# Mutating a nanobody against a Streptomyces SRPBCC domain-containing protein

The target is an SRPBCC domain-containing protein from Streptomyces.

Target sequence: MAREFEVRRDQDLPATPEQVWDAVATGAGNLGWLYPMEVEPRVGGKATRGDSTVVAWEPPHHFAVRATQDGGFSNTLTYRIESADGGASHLRMGIHWVHTGVVDDTWNWETKTDAAEKHVDFYQHSLAGYLSHFAGRPAVYVKAGRDECTDDPADFAALRR

Starting nanobody, numbered sequentially along the chain: QVQLQESGGGLVQAGGSLRLSCAASGGTVSDYDMAWFRQAPGKAREFAAGIYSIPGILDYEDSVKGRFTISRDNAKNTMYLQMNSLKPEDTAVYYCAAEEPPGPLTFITPSSMKYWGKGTQVTVSS

Predicted starting complex, target first:
């Protein structure tokens, strides 16, 4: 009846903990590699498109959000960021599902958990591409990027001035 | 906000094929998690196939895997369900549904879907 599912992924990133934090825990950062997001920067704050709640806020090391759905389902997405040698970071990204309600016969838990693993794989790939892309760019472009001078395709909507 | 209109249902012999269409207006299909649900007479509405807003992530009920293919055509703002090797147990009203992804990860369930079409009947004769 009650079911749990976890996906955990580890990833080394060529970015400082603060850079990783800015990518995962801010709306501006998230827009660069994932969904549009708004986040109130505190435990209990609203996050993403309003359906998630911040359950951990410890910059730059620990950010987590939780969403719930009907039928006793919750999904917690967690980022844990640690320093690594050479100004790099180690990121643990995870999701944790808990389903305590009655799962009706319209659910296929196996296909849903497969989709969840693929989402986390996409998150890892997209985040790594985003951070590696910025790690290779001059600081001048970051400052001038408020004008229109980024060549990061993920940030193109943010360039409109 | 988004409005959905199904088409392509009908009567088909077992082993045959149909393609269902779900035309969207008032929104762009690629911004939504979308799905096909089906409801046989006297039964609950159940998930058949889903396509997430994140490209390349698809979701199929076990009984339709390998026979049904869900897809999107962004230029026509339309979702499709290609149904091959149809069986009498596939007989149902088929509904398309959509929802904006509510957070960092979403699931497609009947209760998570906000926007629904009116349905199209598929009947598979034995």
């Amino acid at each position: 009846m009650a079911r749990e599912f976890e996906v955990r992924r580890d990833q080394d990133l060529p970015a400082t903990p603060e850079q990783v934090w800015d990518a995962v825990a801010t709306g501006a950062g998230n827009l660069g590699w994932l969904y549009p997001m708004e986040v109130e920067p505190r435990v209990g704050g609203k996050a993403t498109r309003g359906d998630s709640t911040v359950v951990a806020w410890e910059p730059p090391h620990h950010f987590a959000v939780r969403a719930t759905q009907d039928g006793g389902f919750s999904n917690t997405l967690t980022y844990r960021i640690e320093s690594a040698d050479g100004g790099a970071s180690h990121l643990r990204m995870g999701i944790h599902w808990v389903h305590t309600g009655v799962v009706d016969d319209t659910w296929n838990w196996e296909t849903k958990t497969d989709a969840a693993e693929k989402h986390v794989d996409f998150y890892q790939h997209s985040l790594a591409g985003y951070l590696s892309h910025f790690a290779g760019r001059p600081a001048v472009y970051v400052k001038a990027g408020r004008d229109e001078c980024t060549d990061d395709p993920a940030d193109f909507a943010a360039l409109r001035r | 906000q988004v409005q959905l209109q199904e088409s392509g249902g009908g009567l088909v012999q077992a082993g045959g094929s149909l393609r269902l269409s779900c035309a969207a207006s008032g929104g762009t299909v690629s911004d939504y998690d979308m799905a096909w649900f089906r409801q046989a007479p006297g039964k609950a509405r159940e998930f058949a196939a889903g396509i997430y807003s994140i490209p390349g992530i698809l979701d199929y009920e076990d009984s339709v895997k390998g026979r049904f293919t869900i897809s999107r055509d962004n230029a026509k703002n339309t979702m499709y369900l290609q149904m091959n090797s149809l069986k009498p147990e596939d007989t149902a009203v088929y509904y398309c549904a959509a929802e904006e992804p509510p957070g960092p990860l979403t699931f497609i369930t009947p209760s998570s879907m906000k926007y629904w079409g009116k349905g199209t009947q598929v009947t598979v004769s034995s």

Every structure and outcome here is computed, with none measured in an assay.

## E100R + F107L

What happens when the binder's CDR3 loop receives E100R + F107L?

Prediction: The modelled interface improves, and this variant becomes the parent. Binder Leu107 keeps phenylalanine's contacts with target Phe73 and Trp97 and adds target Trp107 and Lys112, a largely aromatic setting suited to a hydrophobic side chain. Position 100 only grazes target Arg49 with either charge. Neither mutation can be credited alone.

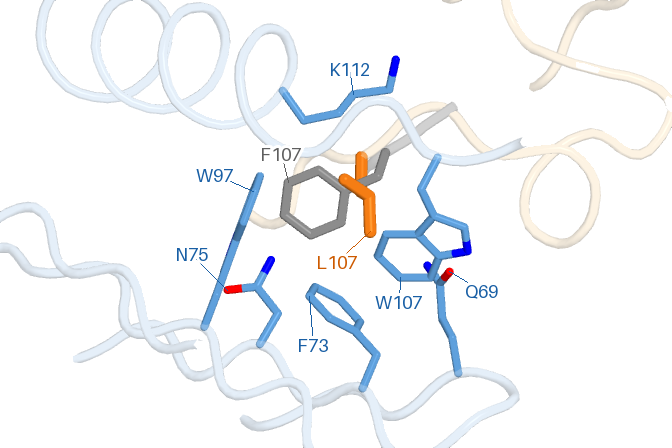
F107L near target Phe73, Trp97, Trp107 and Lys112, with the old side chain gray, the new one orange and target residues blue. Here and below, any dashes link polar atoms that lie close in one sampled model; the discussion ignores those that don't recur across predictions.

## L105P + S112T

How does the parent respond to L105P + S112T, both in CDR3?

Prediction: The pair is predicted to be beneficial and is carried forward. Binder Leu105 only brushes target Asn75 and Tyr123, whereas proline meets Ile95 and His119 and makes a backbone hydrogen bond to Asn75. Binder Thr112, a methyl group larger than serine, turns a marginal contact with target Gln69 into packing against Gln69 and Phe73. Either closer fit could contribute.

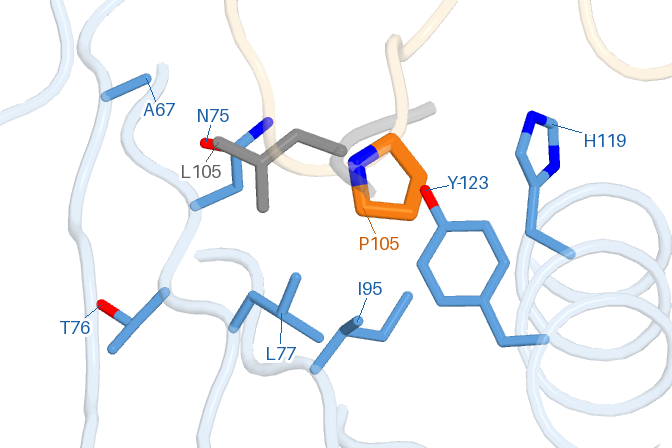
L105P beside target Asn75, Ile95, His119 and Tyr123.

## E99R + P102Q + P105L

What follows from E99R + P102Q + P105L, which reverses a charge and replaces two CDR3 prolines?

Prediction: This is a better predicted binder and the new parent. In a shifted pose, binder Leu105 keeps the backbone bond to target Asn75 and lies against Arg49, Val65 and Ala67. Binder Gln102 rests on target Gly50, giving up proline's contacts with Ser52 and Ala67. Position 99 has no lasting contact before or after. Removing prolines may let the loop settle differently.

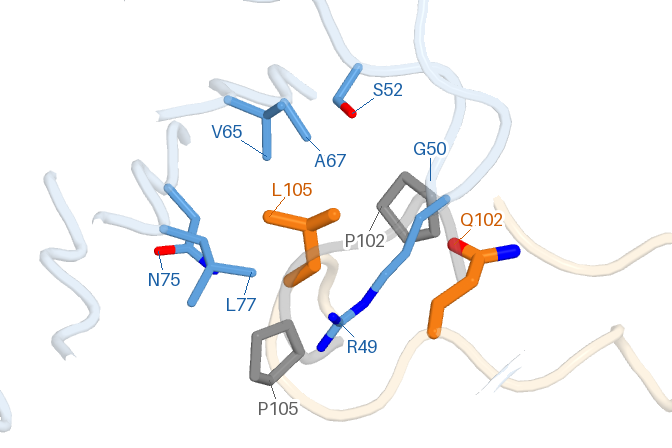
P105L and P102Q among target Arg49, Gly50, Val65, Ala67 and Asn75.

## G103F + L105F + T109P

How does CDR3 fare with G103F + L105F + T109P?

Prediction: The modelled interface deteriorates sharply, so the parent stays. Binder Phe103 reaches target Ile95, Val120 and Tyr123, where glycine makes little contact, and binder Pro109 meets target Trp107. However, the pose shifts, position 105 loses all steady contact, and binder Pro104 loses its backbone bond to target Trp97. The added bulk may unseat the loop.

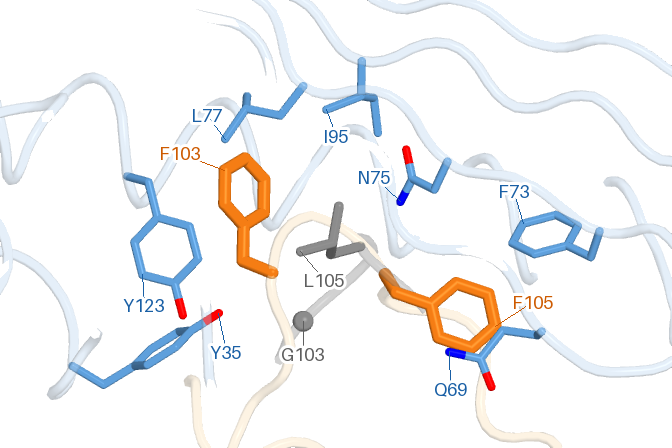
L105F and G103F with target Asn75, Leu77, Ile95 and Tyr123.

## P55D + G56A + L105F

What is the effect of P55D + G56A + L105F, spanning CDR2 and CDR3?

Prediction: The combination is computed to be strongly unfavorable and is dropped. Unlike proline, binder Asp55 hydrogen-bonds to target His119, while binder Ala56 has no stable partner. Binder Phe105 retains the bond to target Asn75. As the pose moves, though, binder Ile54 leaves target His119 and binder Asp59 loses its hydrogen bond to target Thr111. The new contacts apparently fail to repay those displaced.

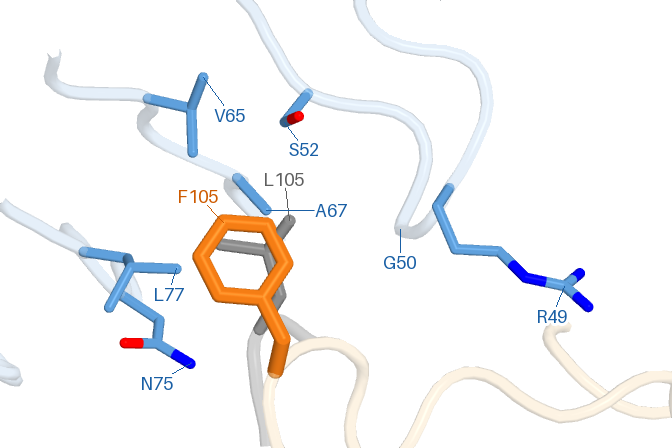
L105F near target Ser52, Val65, Asn75 and Leu77.

## Q102R + T112L

Does Q102R + T112L in CDR3 help or hurt?

Prediction: The variant is a poorer predicted binder and is set aside. Binder Arg102 trades packing on target Gly50 for a salt bridge with Asp51, while binder Leu112 touches target Gln69 as threonine does. The pose shifts, separating binder Ile54 from target Tyr35 and binder Pro104 from target Ile95. That lost hydrophobic packing may outweigh the charge pair.

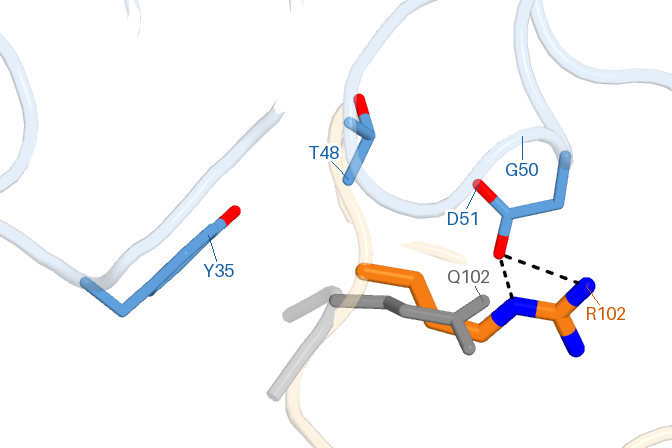
Q102R beside target Gly50 and Asp51.

## L107F

What does L107F, restoring the starting CDR3 residue, do on its own?

Prediction: It is predicted to be advantageous and joins the parent. Binder Phe107 keeps leucine's backbone bond to target Gln69 and its packing against target Phe73, Trp97, Trp107 and Lys112, and it adds packing against target Gln69 and Trp109. The larger ring probably fills this aromatic pocket better. The earlier gain from E100R + F107L may therefore reflect the arginine, or the different loop sequence at that stage.

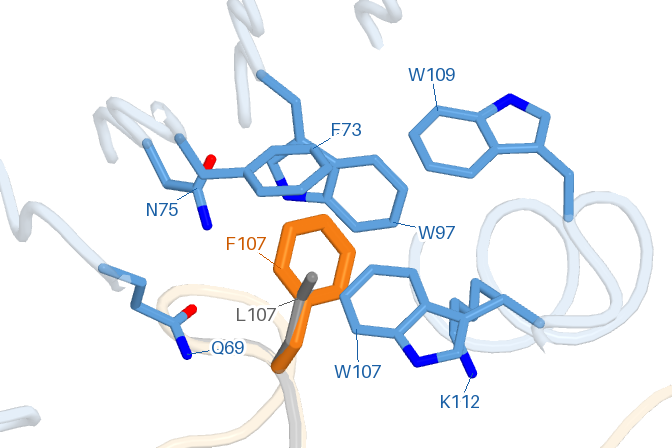
L107F among target Gln69, Phe73, Trp97, Trp107 and Trp109.

## Q102Y + P104L + F107L

How does Q102Y + P104L + F107L in CDR3 compare with this parent?

Prediction: It is predicted to be highly damaging and is not kept. Binder Pro104 fits against target Ile95, Ala116 and His119 with a backbone bond to Trp97; leucine, in a shifted pose, meets only target Leu77. Binder Tyr102 merely skims the surface, and Leu107 loses target Gln69 and Trp109. Reversing the favorable L107F probably accounts for part of the cost, and losing proline's rigid shape may add to it.

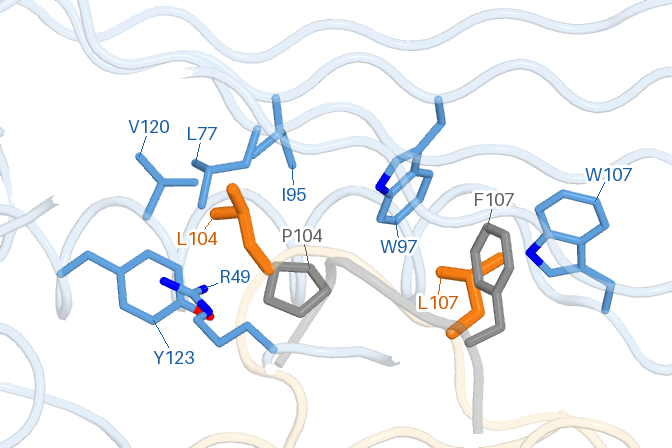
P104L and F107L with target Leu77, Ile95, Trp97 and Trp107.

## I57V + P101V

What if I57V + P101V places valines in CDR2 and CDR3?

Prediction: A much poorer predicted binder results, and the parent stands. Binder Val57 still contacts target Ala115, Lys118 and His119, and binder Val101 still meets target Tyr35, so the direct contacts do not explain the drop. Elsewhere, binder Ile54 loses target Tyr35 and binder Phe107 loses target Trp109, suggesting an indirect effect.

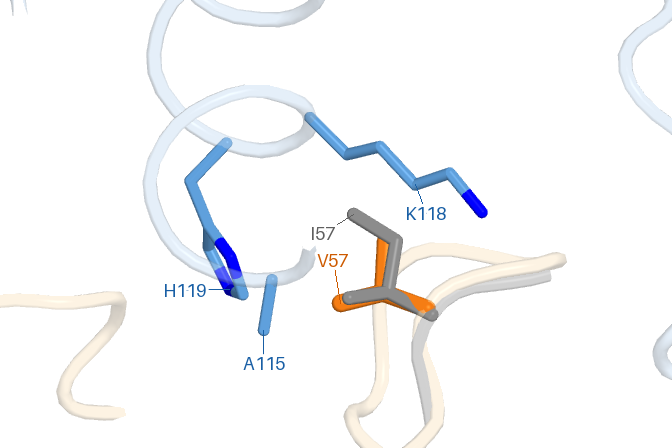
I57V against target Ala115, Lys118 and His119.

## S53N + P101N + T106S

How do the polar replacements S53N + P101N + T106S fare?

Prediction: Together they are predicted to be strongly deleterious and are discarded. Binder Asn53 in CDR2 gains a hydrogen bond to target Tyr35, and binder Asn101 adds a backbone bond to target Arg49. Binder Ser106 keeps target Gln69 but loses Gly50. Extra hydrogen bonds may not offset the cost of stripping water from polar groups or loosening the loop.

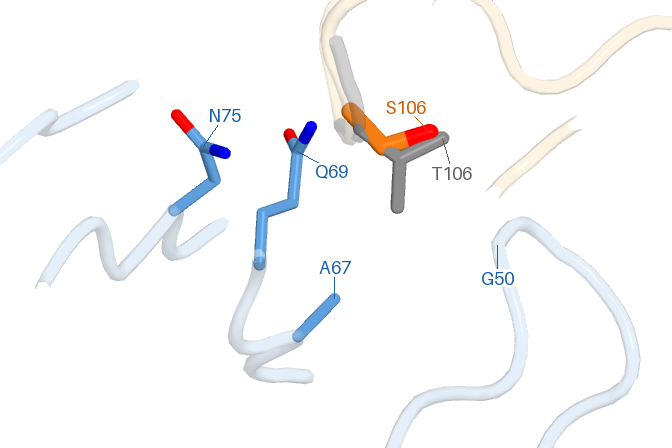
T106S near target Gly50 and Gln69.

## S53G

What comes of S53G alone in CDR2?

Prediction: The modelled interface deteriorates greatly, so serine stays. Binder Ser53 only grazes target Tyr35, and glycine has no persistent contact. Yet the pose changes, with binder Ile54 losing target His119 and binder Phe107 losing target Trp109. Serine may support a CDR2 shape that flexible glycine does not hold.

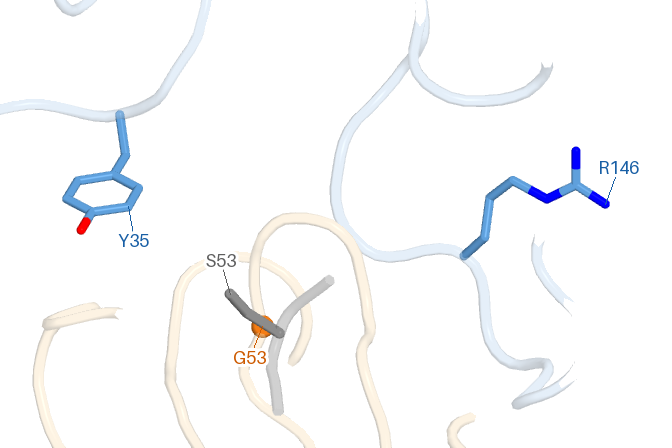
S53G with target Tyr35.

## P101N + L105M

Is P101N + L105M in CDR3 a gain or a loss?

Prediction: The pair is computed to be very unfavorable and is left behind. Binder Asn101 keeps proline's contact with target Tyr35. Binder Met105 retains the backbone bond to target Asn75 but exchanges packing on Asn75 and Thr76 for Val65 and Leu77. Both replacements are more flexible, which may matter, though the contacts offer no clear explanation.

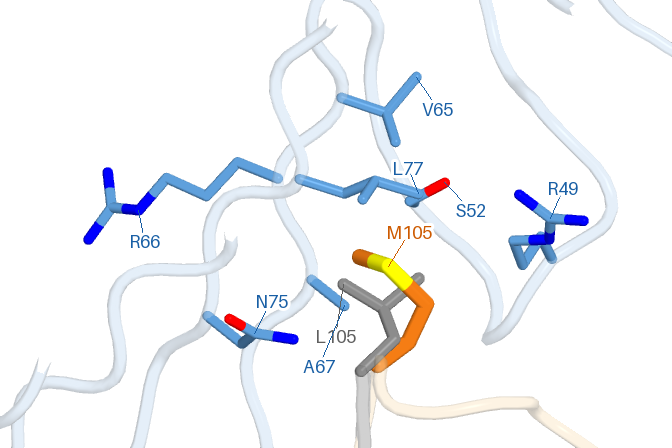
L105M among target Arg49, Val65, Ala67, Asn75 and Leu77.

## I57L

What happens when I57L swaps one isomer for another in CDR2?

Prediction: The mutation is predicted to be severely damaging, and isoleucine remains. Binder Leu57 touches target Lys118 and His119 but no longer Ala115. Binder Asp59 and Lys65 also lose their respective hydrogen bond and packing with target Thr111. Isoleucine branches closer to the backbone, which may suit this target helix better.

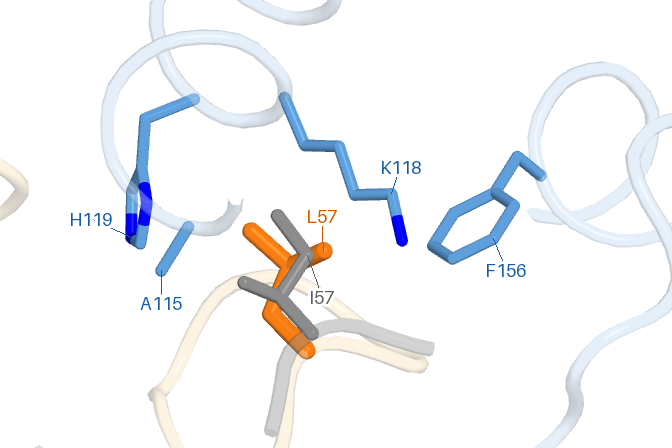
I57L beside target Ala115, Lys118 and His119.

## T106L

How does the single CDR3 mutation T106L perform?

Prediction: It is computed to be unfavorable, so threonine is retained. Binder Leu106 keeps target Gln69 but loses Gly50, as does binder Gln102 in the latter case. The neighboring binder residues Leu105 and Phe107 lose target Thr76 and Trp109, respectively. A longer, nonpolar side chain seems to disturb the surrounding fit.

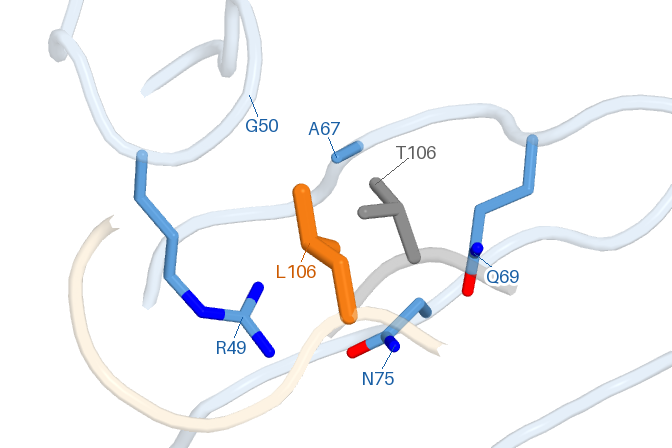
T106L near target Gly50 and Gln69.

## S30A + P55G

What does S30A + P55G, in CDR1 and CDR2, do to the interface?

Prediction: The variant is a far poorer predicted binder and is not adopted. Neither position holds a steady target contact before or after, and the only loss is between binder Phe107 and target Trp109. The contacts leave so large a drop unexplained, although replacing proline with glycine could loosen CDR2.

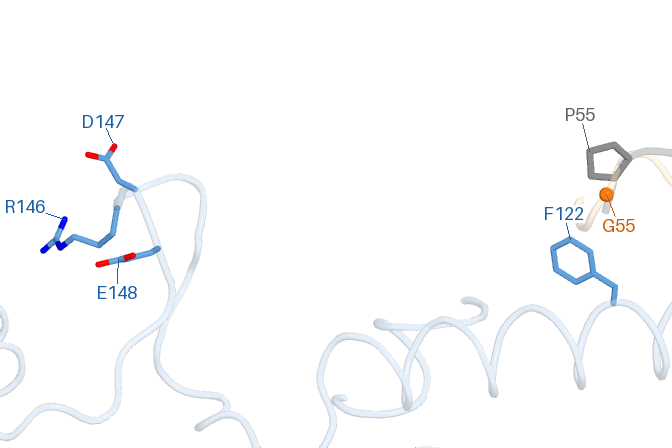
P55G with target Phe122, Arg146, Asp147 and Glu148.

## L58I + P101K

Where does L58I + P101K, in CDR2 and CDR3, leave the design?

Prediction: The modelled interface deteriorates markedly, leaving the parent unchanged. Binder Ile58 loses leucine's faint contacts with target Thr111 and Ala115. Binder Lys101 still meets target Tyr35, but binder Ile54 no longer does. Proline at 101 may matter for loop shape, though no variant changes it alone.

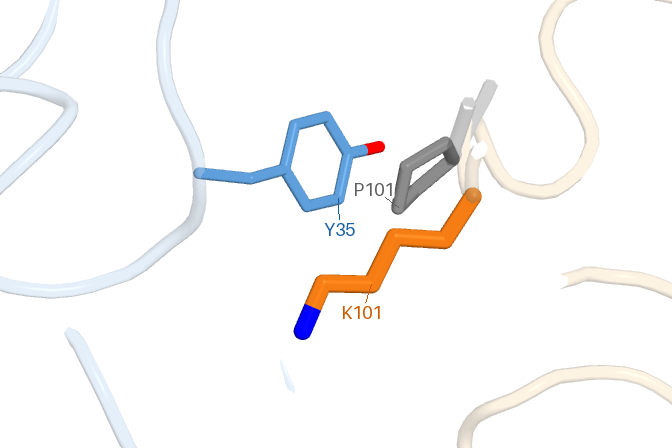
P101K beside target Tyr35.

## P55G + Q102Y + L105F

What results from P55G + Q102Y + L105F across CDR2 and CDR3?

Prediction: The set is predicted to be highly deleterious and is rejected. Binder Gly55 just brushes target Phe122, and binder Tyr102 keeps target Gly50. Binder Phe105 holds its bond to target Asn75 but moves from Arg49, Ala67 and Thr76 to Ile95, Ala116 and His119. The pose shifts, shedding contacts with target Asn108 and Thr111, perhaps to accommodate the rings.

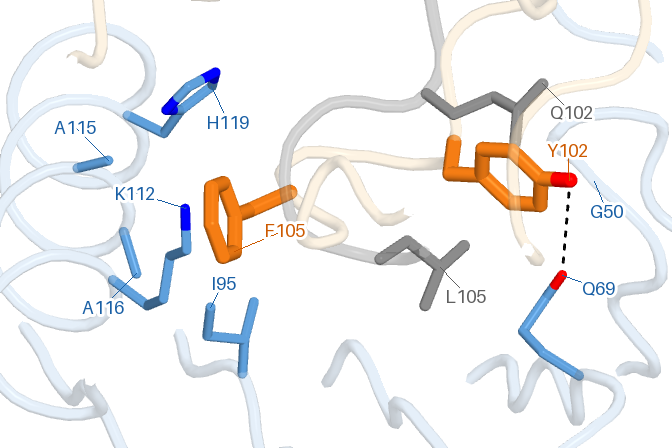
L105F and Q102Y with target Gly50, Ile95, Ala116 and His119.

## E99R + E100R + P102Q + S112T

The best design is the parent established by L107F. It is a far better predicted binder than the start, with a confidently modelled interface. Its net mutations are E99R + E100R + P102Q + S112T, since positions 105 and 107 return to their starting residues.

Final sequence: QVQLQESGGGLVQAGGSLRLSCAASGGTVSDYDMAWFRQAPGKAREFAAGIYSIPGILDYEDSVKGRFTISRDNAKNTMYLQMNSLKPEDTAVYYCAARRPQGPLTFITPSTMKYWGKGTQVTVSS

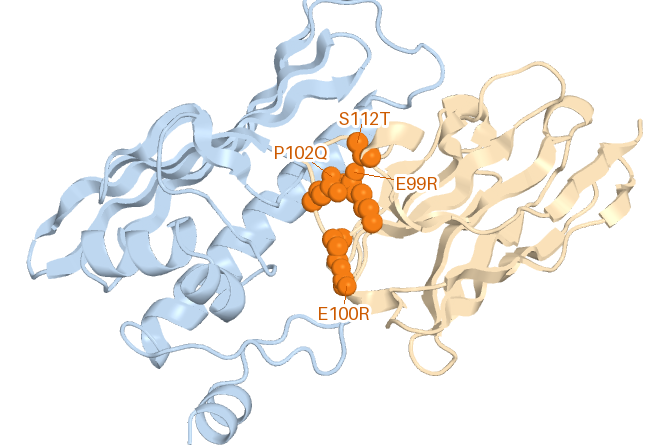
The final complex, with the target pale blue, the binder pale orange and side chains that differ from the start as orange spheres.

## What this target wants from a binder

In CDR3, the predictions favor an aromatic residue at binder 107, facing target Phe73, Trp97, Trp107 and Trp109. They also favor rigid Pro104 and aliphatic Leu105, whose backbones bond to target Trp97 and Asn75, and compact Thr106 against target Gly50 and Gln69. Binder Pro101, Gln102 and Thr112 meet target Tyr35, Gly50 and Gln69, respectively. Among these positions, only 106 and 107 are tested singly.

In CDR2, the predictions favor small, polar Ser53 and branched, hydrophobic Ile57, which joins Ile54 on the target helix around His119. Binder Asp59 supplies a negative charge for target Lys112, while framework Tyr60, Asp62 and Lys65 engage target Asn108 and Thr111.

The predictions argue against glycine at binder 53 and leucine at 57 or 106. Combined mutations also caution against phenylalanine at 105 and against replacing the prolines at 55, 101 and 104. Overall, they favor preserving loop shape and existing packing over adding a hydrogen bond or salt bridge at their expense.